How does a nanobody hold on to a stretch of β-sheet where greasy and aromatic side chains lie among charged ones? It has to cover the first kind without stranding the second away from water. That is the problem posed by this site on a cystatin domain-containing protein from Kalanchoe fedtschenkoi.

Target sequence: MNFKAQFILFLSLFARYVSGYIQDEKLDLNDVPKWIRIKNLQDPHVLTIARFAISQFDMETGSKLRFINVVTGYRQIIEGMNYRLIIRAEDCRAHTATNYEAFVYEQDAKQYKHLMYFRKALDDNSQE

Starting nanobody: QVQLQESGGGLVQAGGSLRLSCTASGRTSSILRMGWFRQAPGKDREFVAAIAWITGRTDNAGSVKGRFTISRDNAKNTVYLQMNSLKPEDTAVYYCAALAVDPNSANHLSYYWGQGTQVTVSS

Structure prediction before any mutation:
């Protein structure tokens, strides 16, 4: 499954971007690409990232979470792809569904994924 | 938190070589890129070279291309800058930098900086 990276590929080589903002970000460690909201939360690749995050968390902690759905998420193109997802999952031992925040780095060319963090999400109702 | 420690700076004659090292500690699994910046007296900090931590892809500033080589040893959490054909214009404090995931920052990424190591190239 290819990630949706067509805008990062429109010049095909990141070292030769001629636009001022792309050129500055490429050469300056202080310039960080923006987060892009994921519009299609049912995209098969997004679901793959979410299931990977849960599987890794379960393996690392001994938890047993059952994936329900992706609630929202963002992606960021930087040396690969960062995903920051809010995932709804059921704790099978407590029989409660909770929202979790997962941050996954993916370098698809290396078939590499790494779970950077996974935690219960902050109460998103507090944003009201 | 990521901490960075540089070493390998010093005095060298023009045309000579030096190798800088930078070792990361702390939450090193969160690192996405590492690299080097430099700052000469009275000038702004400028980019020198960077390496993508997972792929090993490198970028060099044009002023050092062909003379400086960045490399990494992931097992030691260390990045190296091999500086060849040094010129007096390369005299500066060299800073190691890392871009890492930081769940508490506004962009969920942060830069971390070393304290710097002096490189002086005499004519």
């Amino acid at each position: 499954m290819n990630f949706k990276a067509q805008f990062i590929l429109f010049l095909s080589l990141f070292a030769r971007y001629v636009s001022g903002y792309i050129q500055d970000e490429k050469l300056d460690l202080n310039d960080v690409p923006k987060w892009i909201r994921i519009k299609n939360l049912q995209d098969p690749h997004v679901l793959t990232i979410a299931r990977f995050a849960i599987s890794q968390f379960d393996m690392e902690t001994g938890s047993k979470l059952r994936f329900i759905n992706v609630v929202t998420g963002y992606r960021q193109i930087i040396e690969g792809m960062n995903y920051r997802l809010i995932i709804r999952a059921e704790d099978c031992r407590a029989h409660t569904a909770t929202n979790y925040e997962a941050f996954v780095y993916e370098q698809d060319a290396k078939q590499y994924k790494h779970l950077m963090y996974f935690r219960k999400a902050l109460d998103d109702n507090s944003q009201e | 938190q990521v901490q960075l420690q540089e070493s390998g700076g010093g005095l060298v004659q023009a045309g000579g070589s030096l190798r800088l090292s930078c070792t990361a500690s702390g939450r090193t699994s969160s690192i996405l890129r590492m690299g080097w910046f430099r700052q000469a007296p009275g000038k702004d900090r400028e980019f020198v070279a960077a390496i993508a931590w997972i792929t090993g892809r490198t970028d060099n500033a044009g002023s050092v291309k062909g003379r400086f080589t960045i490399s990494r040893d992931n097992a030691k959490n260390t990045v190296y800058l091999q500086m060849n054909s040094l010129k007096p214009e390369d005299t500066a404090v060299y800073y190691c930098a890392a871009l890492a995931v930081d769940p508490n920052s506004a962009n969920h990424l942060s830069y971390y900086w070393g304290q710097g190591t002096q490189v002086t190239v005499s004519s």

Residues are numbered sequentially along each chain, with no antibody numbering scheme. Every structure here comes from a prediction model, and every effect on binding is computed from its assessment of the interface, with nothing measured. Each mutant is built on the baseline, the best design so far, and compared with it.

The first mutant combines D59T in CDR2 with V101S in CDR3, and predicted binding is sharply reduced. The binder's Asp59 has no steady contact, but its Val101 rests on the target's Phe103, Met116 and Tyr117. The mutant cannot be placed reliably, so its contacts are unknown. A small polar serine plausibly suits that hydrophobic patch poorly.

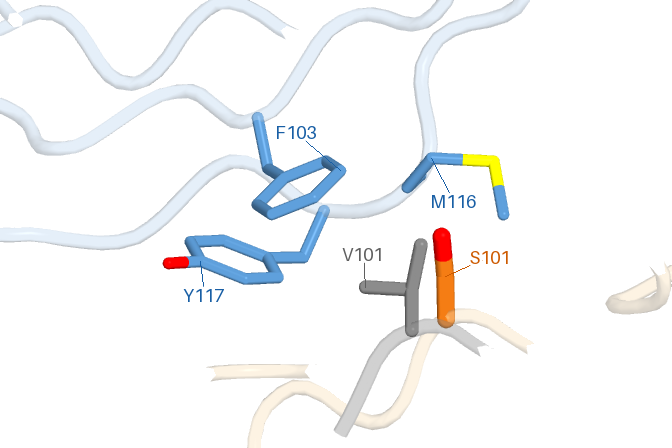
V101S beside the target's Phe103, Met116 and Tyr117, with the old side chain gray, the new one orange and target residues blue. Each close-up shows one of several predicted models, with close polar atoms joined by dashes; some don't hold up in repeat predictions, and the text doesn't count them.

With I54S and R57H, both in CDR2, the nanobody is expected to be a much weaker binder. In the baseline, Ile54 lies against the target's Tyr105 and Tyr112, and Arg57 forms a salt bridge with its Glu79. No dependable structure emerges, but serine offers less nonpolar surface and histidine is short and mostly neutral, so either could be responsible.

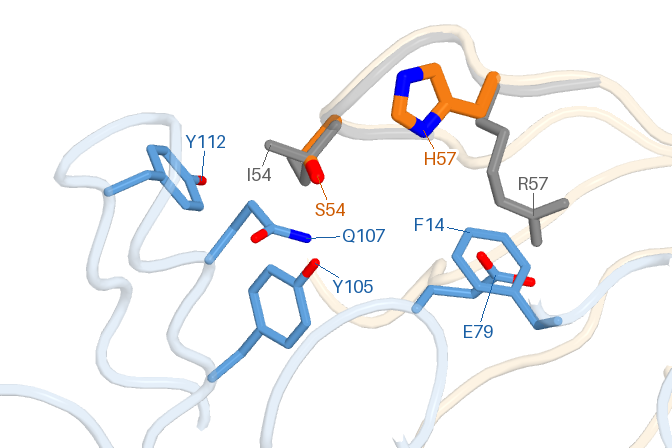
I54S and R57H on the baseline's pose, with the target's Glu79, Tyr105 and Tyr112.

Pairing I54R with N107S in CDR3 also greatly reduces predicted binding, and leaves the binding mode uncertain. The binder's Asn107 has a backbone hydrogen bond to the target's Trp35, which serine could in principle keep. Suspicion therefore leans toward the charged arginine, which replaces an isoleucine nestled against target tyrosines.

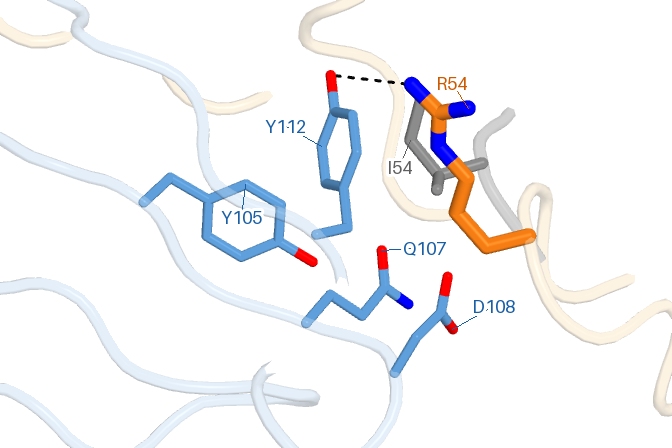
I54R near the target's Tyr105, Gln107 and Tyr112.

Next come L32H in CDR1 and N107R, and predicted binding is greatly improved. The binder's Leu32 touches the target's Ile78 and Tyr105; histidine keeps both and adds packing and a hydrogen bond with the target's Asn82. A ring with polar nitrogens seems well matched to this mixed surface. The binder's Arg107 retains the backbone bond to Trp35 and also reaches the target's Val32. The whole pose shifts too, so neither replacement can claim the gain alone. This mutant becomes the baseline.

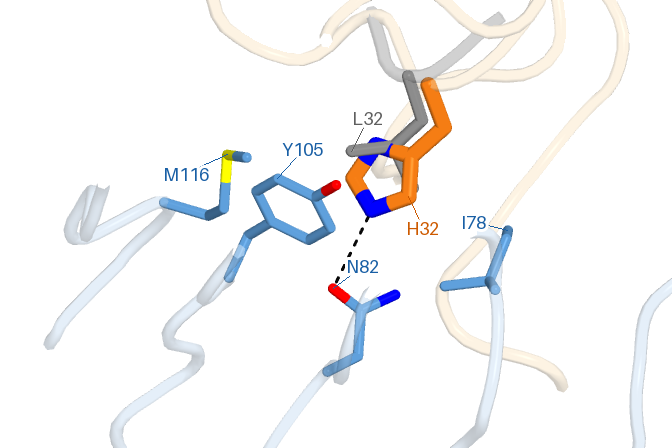
L32H among the target's Ile78, Asn82 and Tyr105.

G35L in CDR1 with R57P gives what is expected to be a far weaker binder. The binder's Gly35 makes no steady target contact, though leucine there might crowd the nanobody's own fold. Proline gives up the salt bridge to the target's Glu79 and constrains the backbone. Without a trustworthy structure, both explanations remain guesses.

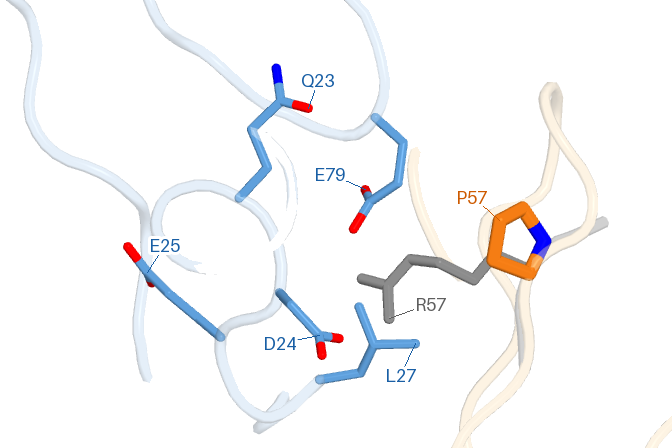
R57P on the baseline's pose, near the target's Glu79.

Predicted binding is heavily reduced by H32N together with L99G in CDR3, and the model finds no convincing arrangement. Asparagine can form hydrogen bonds, but lacks the ring that the binder's His32 lays against the target's Ile78 and Tyr105. The binder's Leu99 only grazes the target's Val32 and Ile78, yet glycine there could loosen the loop.

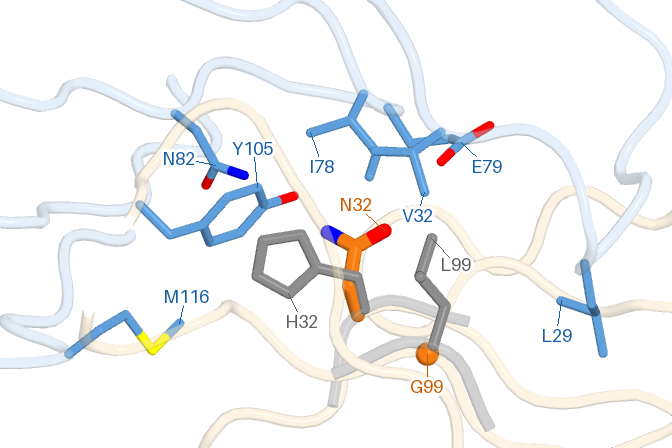
H32N and L99G on the baseline's pose, with the target's Val32, Ile78, Asn82 and Tyr105.

The mutant carrying V101L and R107Y is expected to bind much more weakly. Before the change, the binder's Val101 sits on the target's Phe103, Met116 and Tyr117, while its Arg107 meets Val32 and Trp35. The new contacts cannot be read reliably. Leucine is still hydrophobic, so its shape may matter, or the rigid tyrosine ring may be the obstacle.

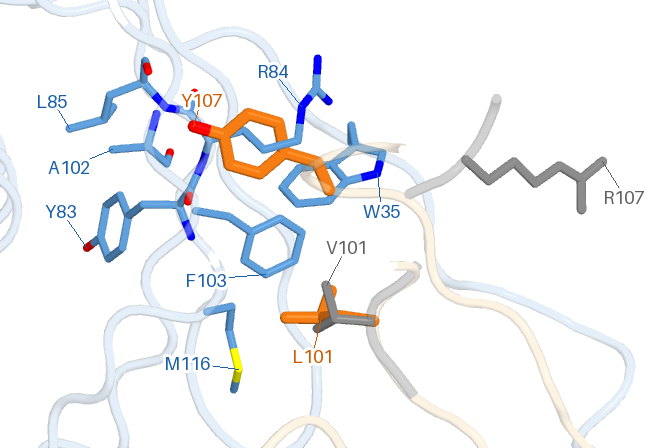
V101L and R107Y on the baseline's pose, with the target's Trp35, Phe103 and Met116.

For R33S in CDR1 with Y111I in CDR3, predicted binding is again strongly reduced, with no settled pose. The binder's Arg33 forms another salt bridge to the target's Glu79. Its Tyr111 covers the target's Leu29, Asn30 and Val32 and hydrogen-bonds to the Leu29 backbone. Serine cannot supply the charge, nor isoleucine the hydroxyl.

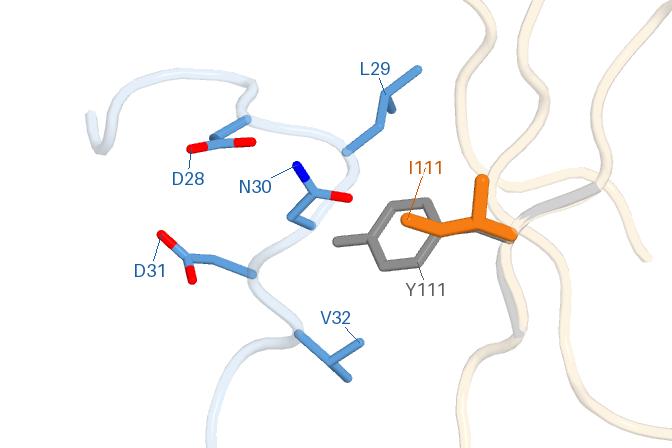
Y111I on the baseline's pose, beside the target's Leu29, Asn30 and Val32.

Combining R33L with P103D in CDR3 makes for a far weaker predicted binder, whose position is unresolved. Leucine cannot pair with the target's Glu79 as arginine does. The binder's Pro103 leans on the target's Tyr117 and makes a backbone hydrogen bond to its Arg119; aspartate might attract that arginine, but sacrifices proline's nonpolar ring and rigidity.

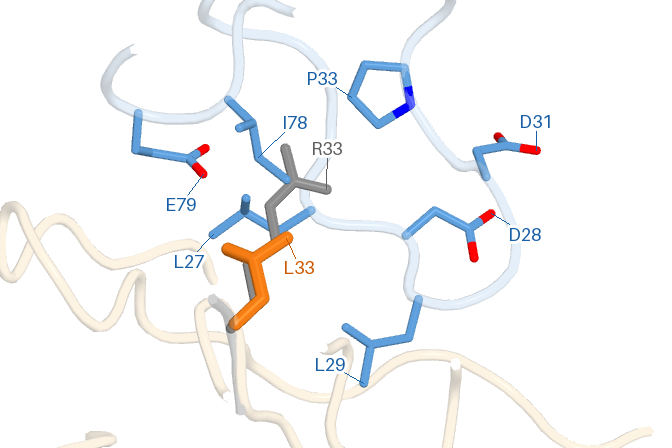
R33L on the baseline's pose, near the target's Ile78 and Glu79.

P103I and Y111F reduce predicted binding by a wide margin. Isoleucine frees the backbone where the binder's proline meets the target's Tyr117 and Arg119, and phenylalanine lacks the hydroxyl that probably bonds to the target's Leu29. The model cannot dock this mutant with any certainty, but hydrophobicity alone appears insufficient for this pair of positions.

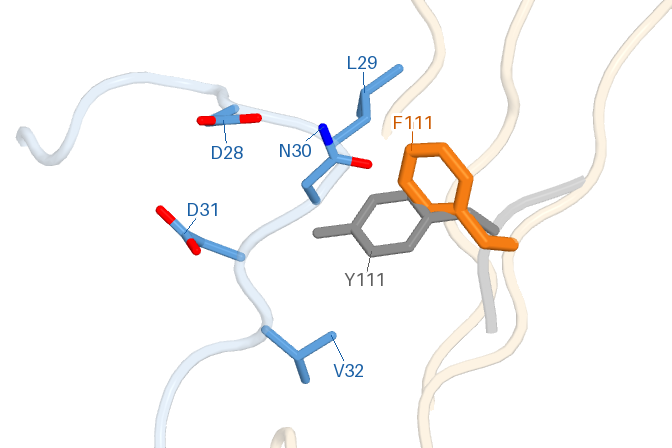
Y111F on the baseline's pose, beside the target's Leu29, Asn30 and Val32.

With L99I and H108A, both in CDR3, the expectation is a much weaker binder, and no reliable complex results. The binder's Leu99 is marginal at the interface, whereas its His108 hydrogen-bonds to the target's Arg84 and Tyr117 and presses against Arg84 and Phe103. Alanine has neither ring nor polar nitrogens, making it the likelier cause.

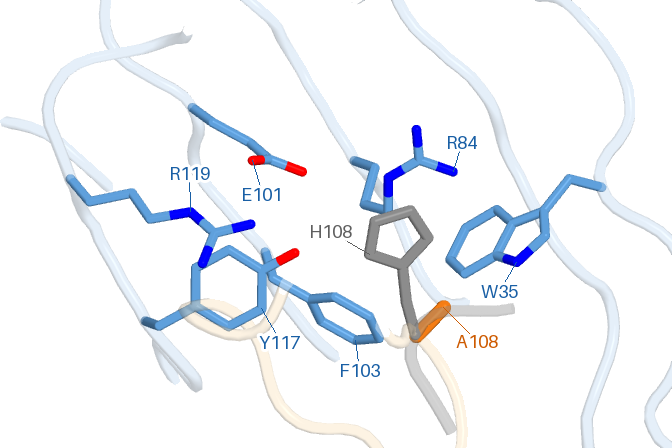
H108A on the baseline's pose, with the target's Arg84, Phe103 and Tyr117.

When H32L is joined by A52Y in CDR2, predicted binding is substantially reduced. The restored leucine touches only the target's Tyr105, losing Ile78 and Asn82, while tyrosine contacts the target's Glu79 just as alanine does. The pose moves, and the binder's Ile54, Arg107 and His108 lose their respective contact with the target's Lys110, contact with Val32 and hydrogen bond to Arg84. This fits a useful role for His32, though the bulky tyrosine could also displace the nanobody.

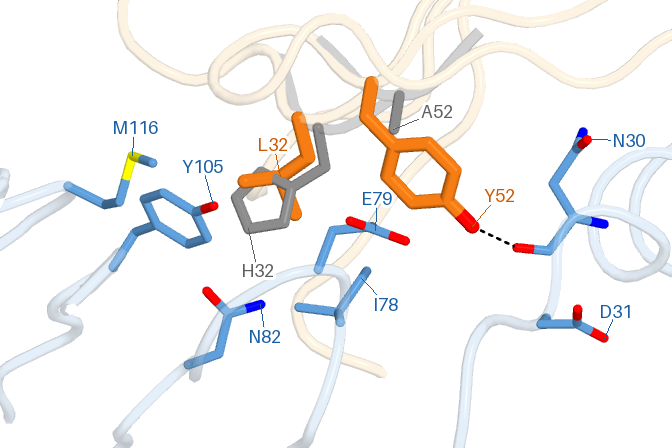
H32L and A52Y with the target's Ile78, Glu79, Asn82 and Tyr105.

The neighboring CDR3 replacements H108G and L109F yield a markedly weaker predicted binder, with its placement in doubt. Glycine removes the ring that meets the target's Arg84 and Phe103, and phenylalanine adds bulk where the binder's Leu109 touches the target's Val32. As with alanine, losing histidine is a reasonable but unproven explanation.

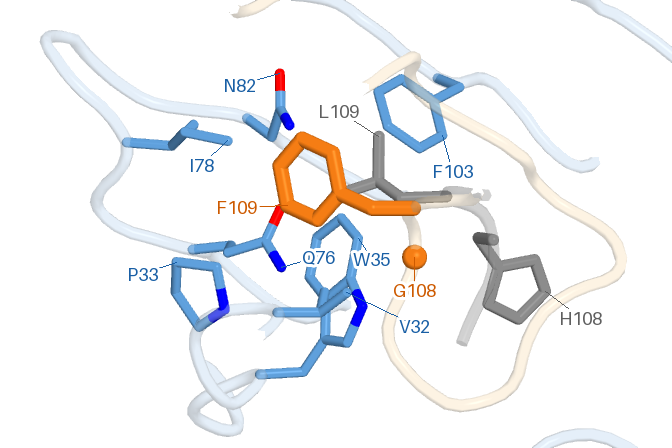
H108G and L109F on the baseline's pose, with the target's Val32 and Phe103.

S29Y in CDR1 arrives with R107N, and predicted binding is improved. The binder's Ser29 touches and hydrogen-bonds to the target's His114; tyrosine gives up that bond but spans both His114 and Met116. Returning to Asn107 loses the contact with the target's Val32 and keeps the backbone bond to Trp35. The broader aromatic contact may explain the gain, although it is not tested alone. Both replacements enter the baseline.

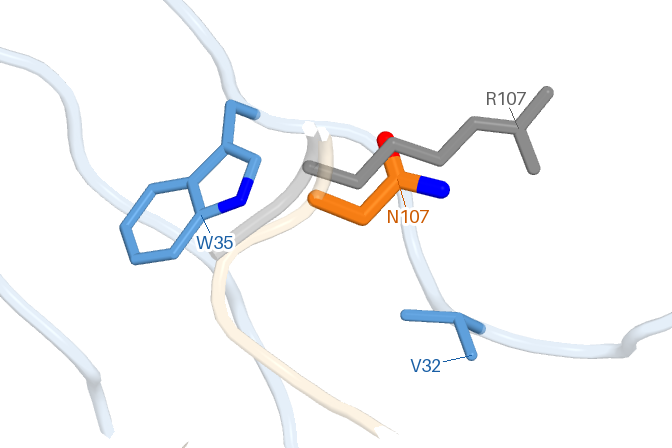
R107N beside the target's Val32 and Trp35.

I54L with T55M in CDR2 is expected to be a much weaker binder. The binder's Ile54 contacts the target's Tyr105, Gln107, Lys110 and Tyr112, but leucine keeps only the first two. Methionine trades threonine's contact with Gln107 for one with the target's Glu79, and the binder's Arg57 loses its salt bridge there. The binder's His32 also stops packing against Asn82, while its Arg33 gains a contact with the target's Leu29. Changes in side-chain shape seem to unsettle the surrounding interface.

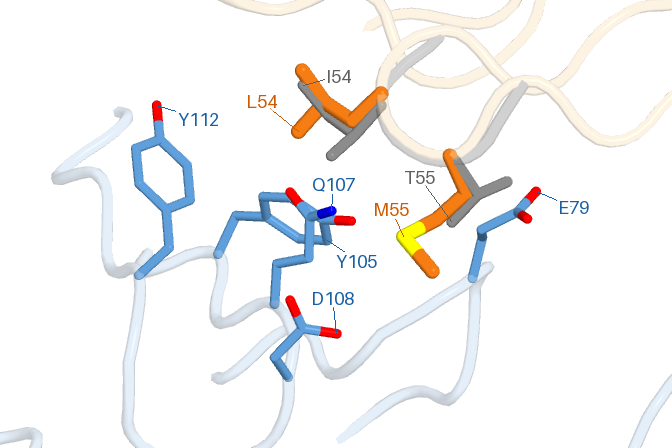
I54L and T55M, with the old binder laid onto the new pose, near the target's Glu79, Tyr105, Gln107 and Tyr112.

The best design overall is thus the baseline carrying S29Y and L32H, with position 107 back to asparagine. Its predicted binding is greatly improved over the start, and its modelled interface is moderately confident.

Final nanobody: QVQLQESGGGLVQAGGSLRLSCTASGRTYSIHRMGWFRQAPGKDREFVAAIAWITGRTDNAGSVKGRFTISRDNAKNTVYLQMNSLKPEDTAVYYCAALAVDPNSANHLSYYWGQGTQVTVSS

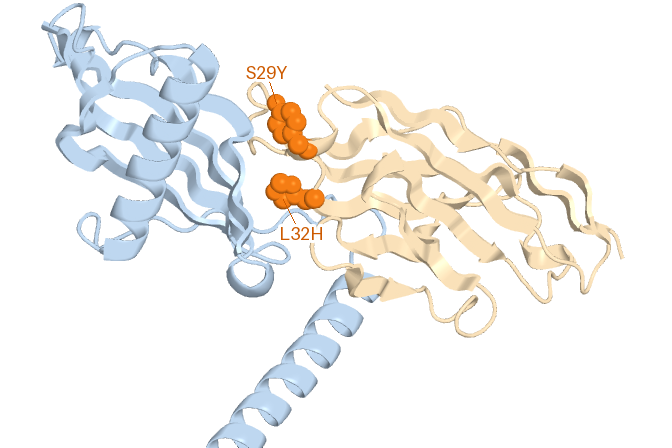
The final complex, with the target pale blue, the binder pale orange and side chains that differ from the start as orange spheres.

What does this target want? The predictions favor rings in CDR1: histidine at binder position 32, packing on the target's Ile78 and Tyr105 while bonding to Asn82, and tyrosine at 29, across His114 and Met116. In CDR2 they favor isoleucine at 54 against the target's tyrosines, small residues at 52 and 55, and arginine at 57 facing Glu79. In CDR3 they favor valine at 101 and proline at 103 on the patch around the target's Tyr117, histidine at 108 against Arg84 and Phe103, and leucine at 109 and tyrosine at 111 along the loop bearing Asn30 and Val32. Binder position 107 reaches Trp35 through a backbone bond with either asparagine or arginine.

The predictions argue against putting polar side chains on the hydrophobic contacts, stripping away the histidine rings or removing the arginines near Glu79. Even conservative replacements such as leucine for isoleucine deserve caution. Because every mutant changes two residues, each single-position preference remains an inference.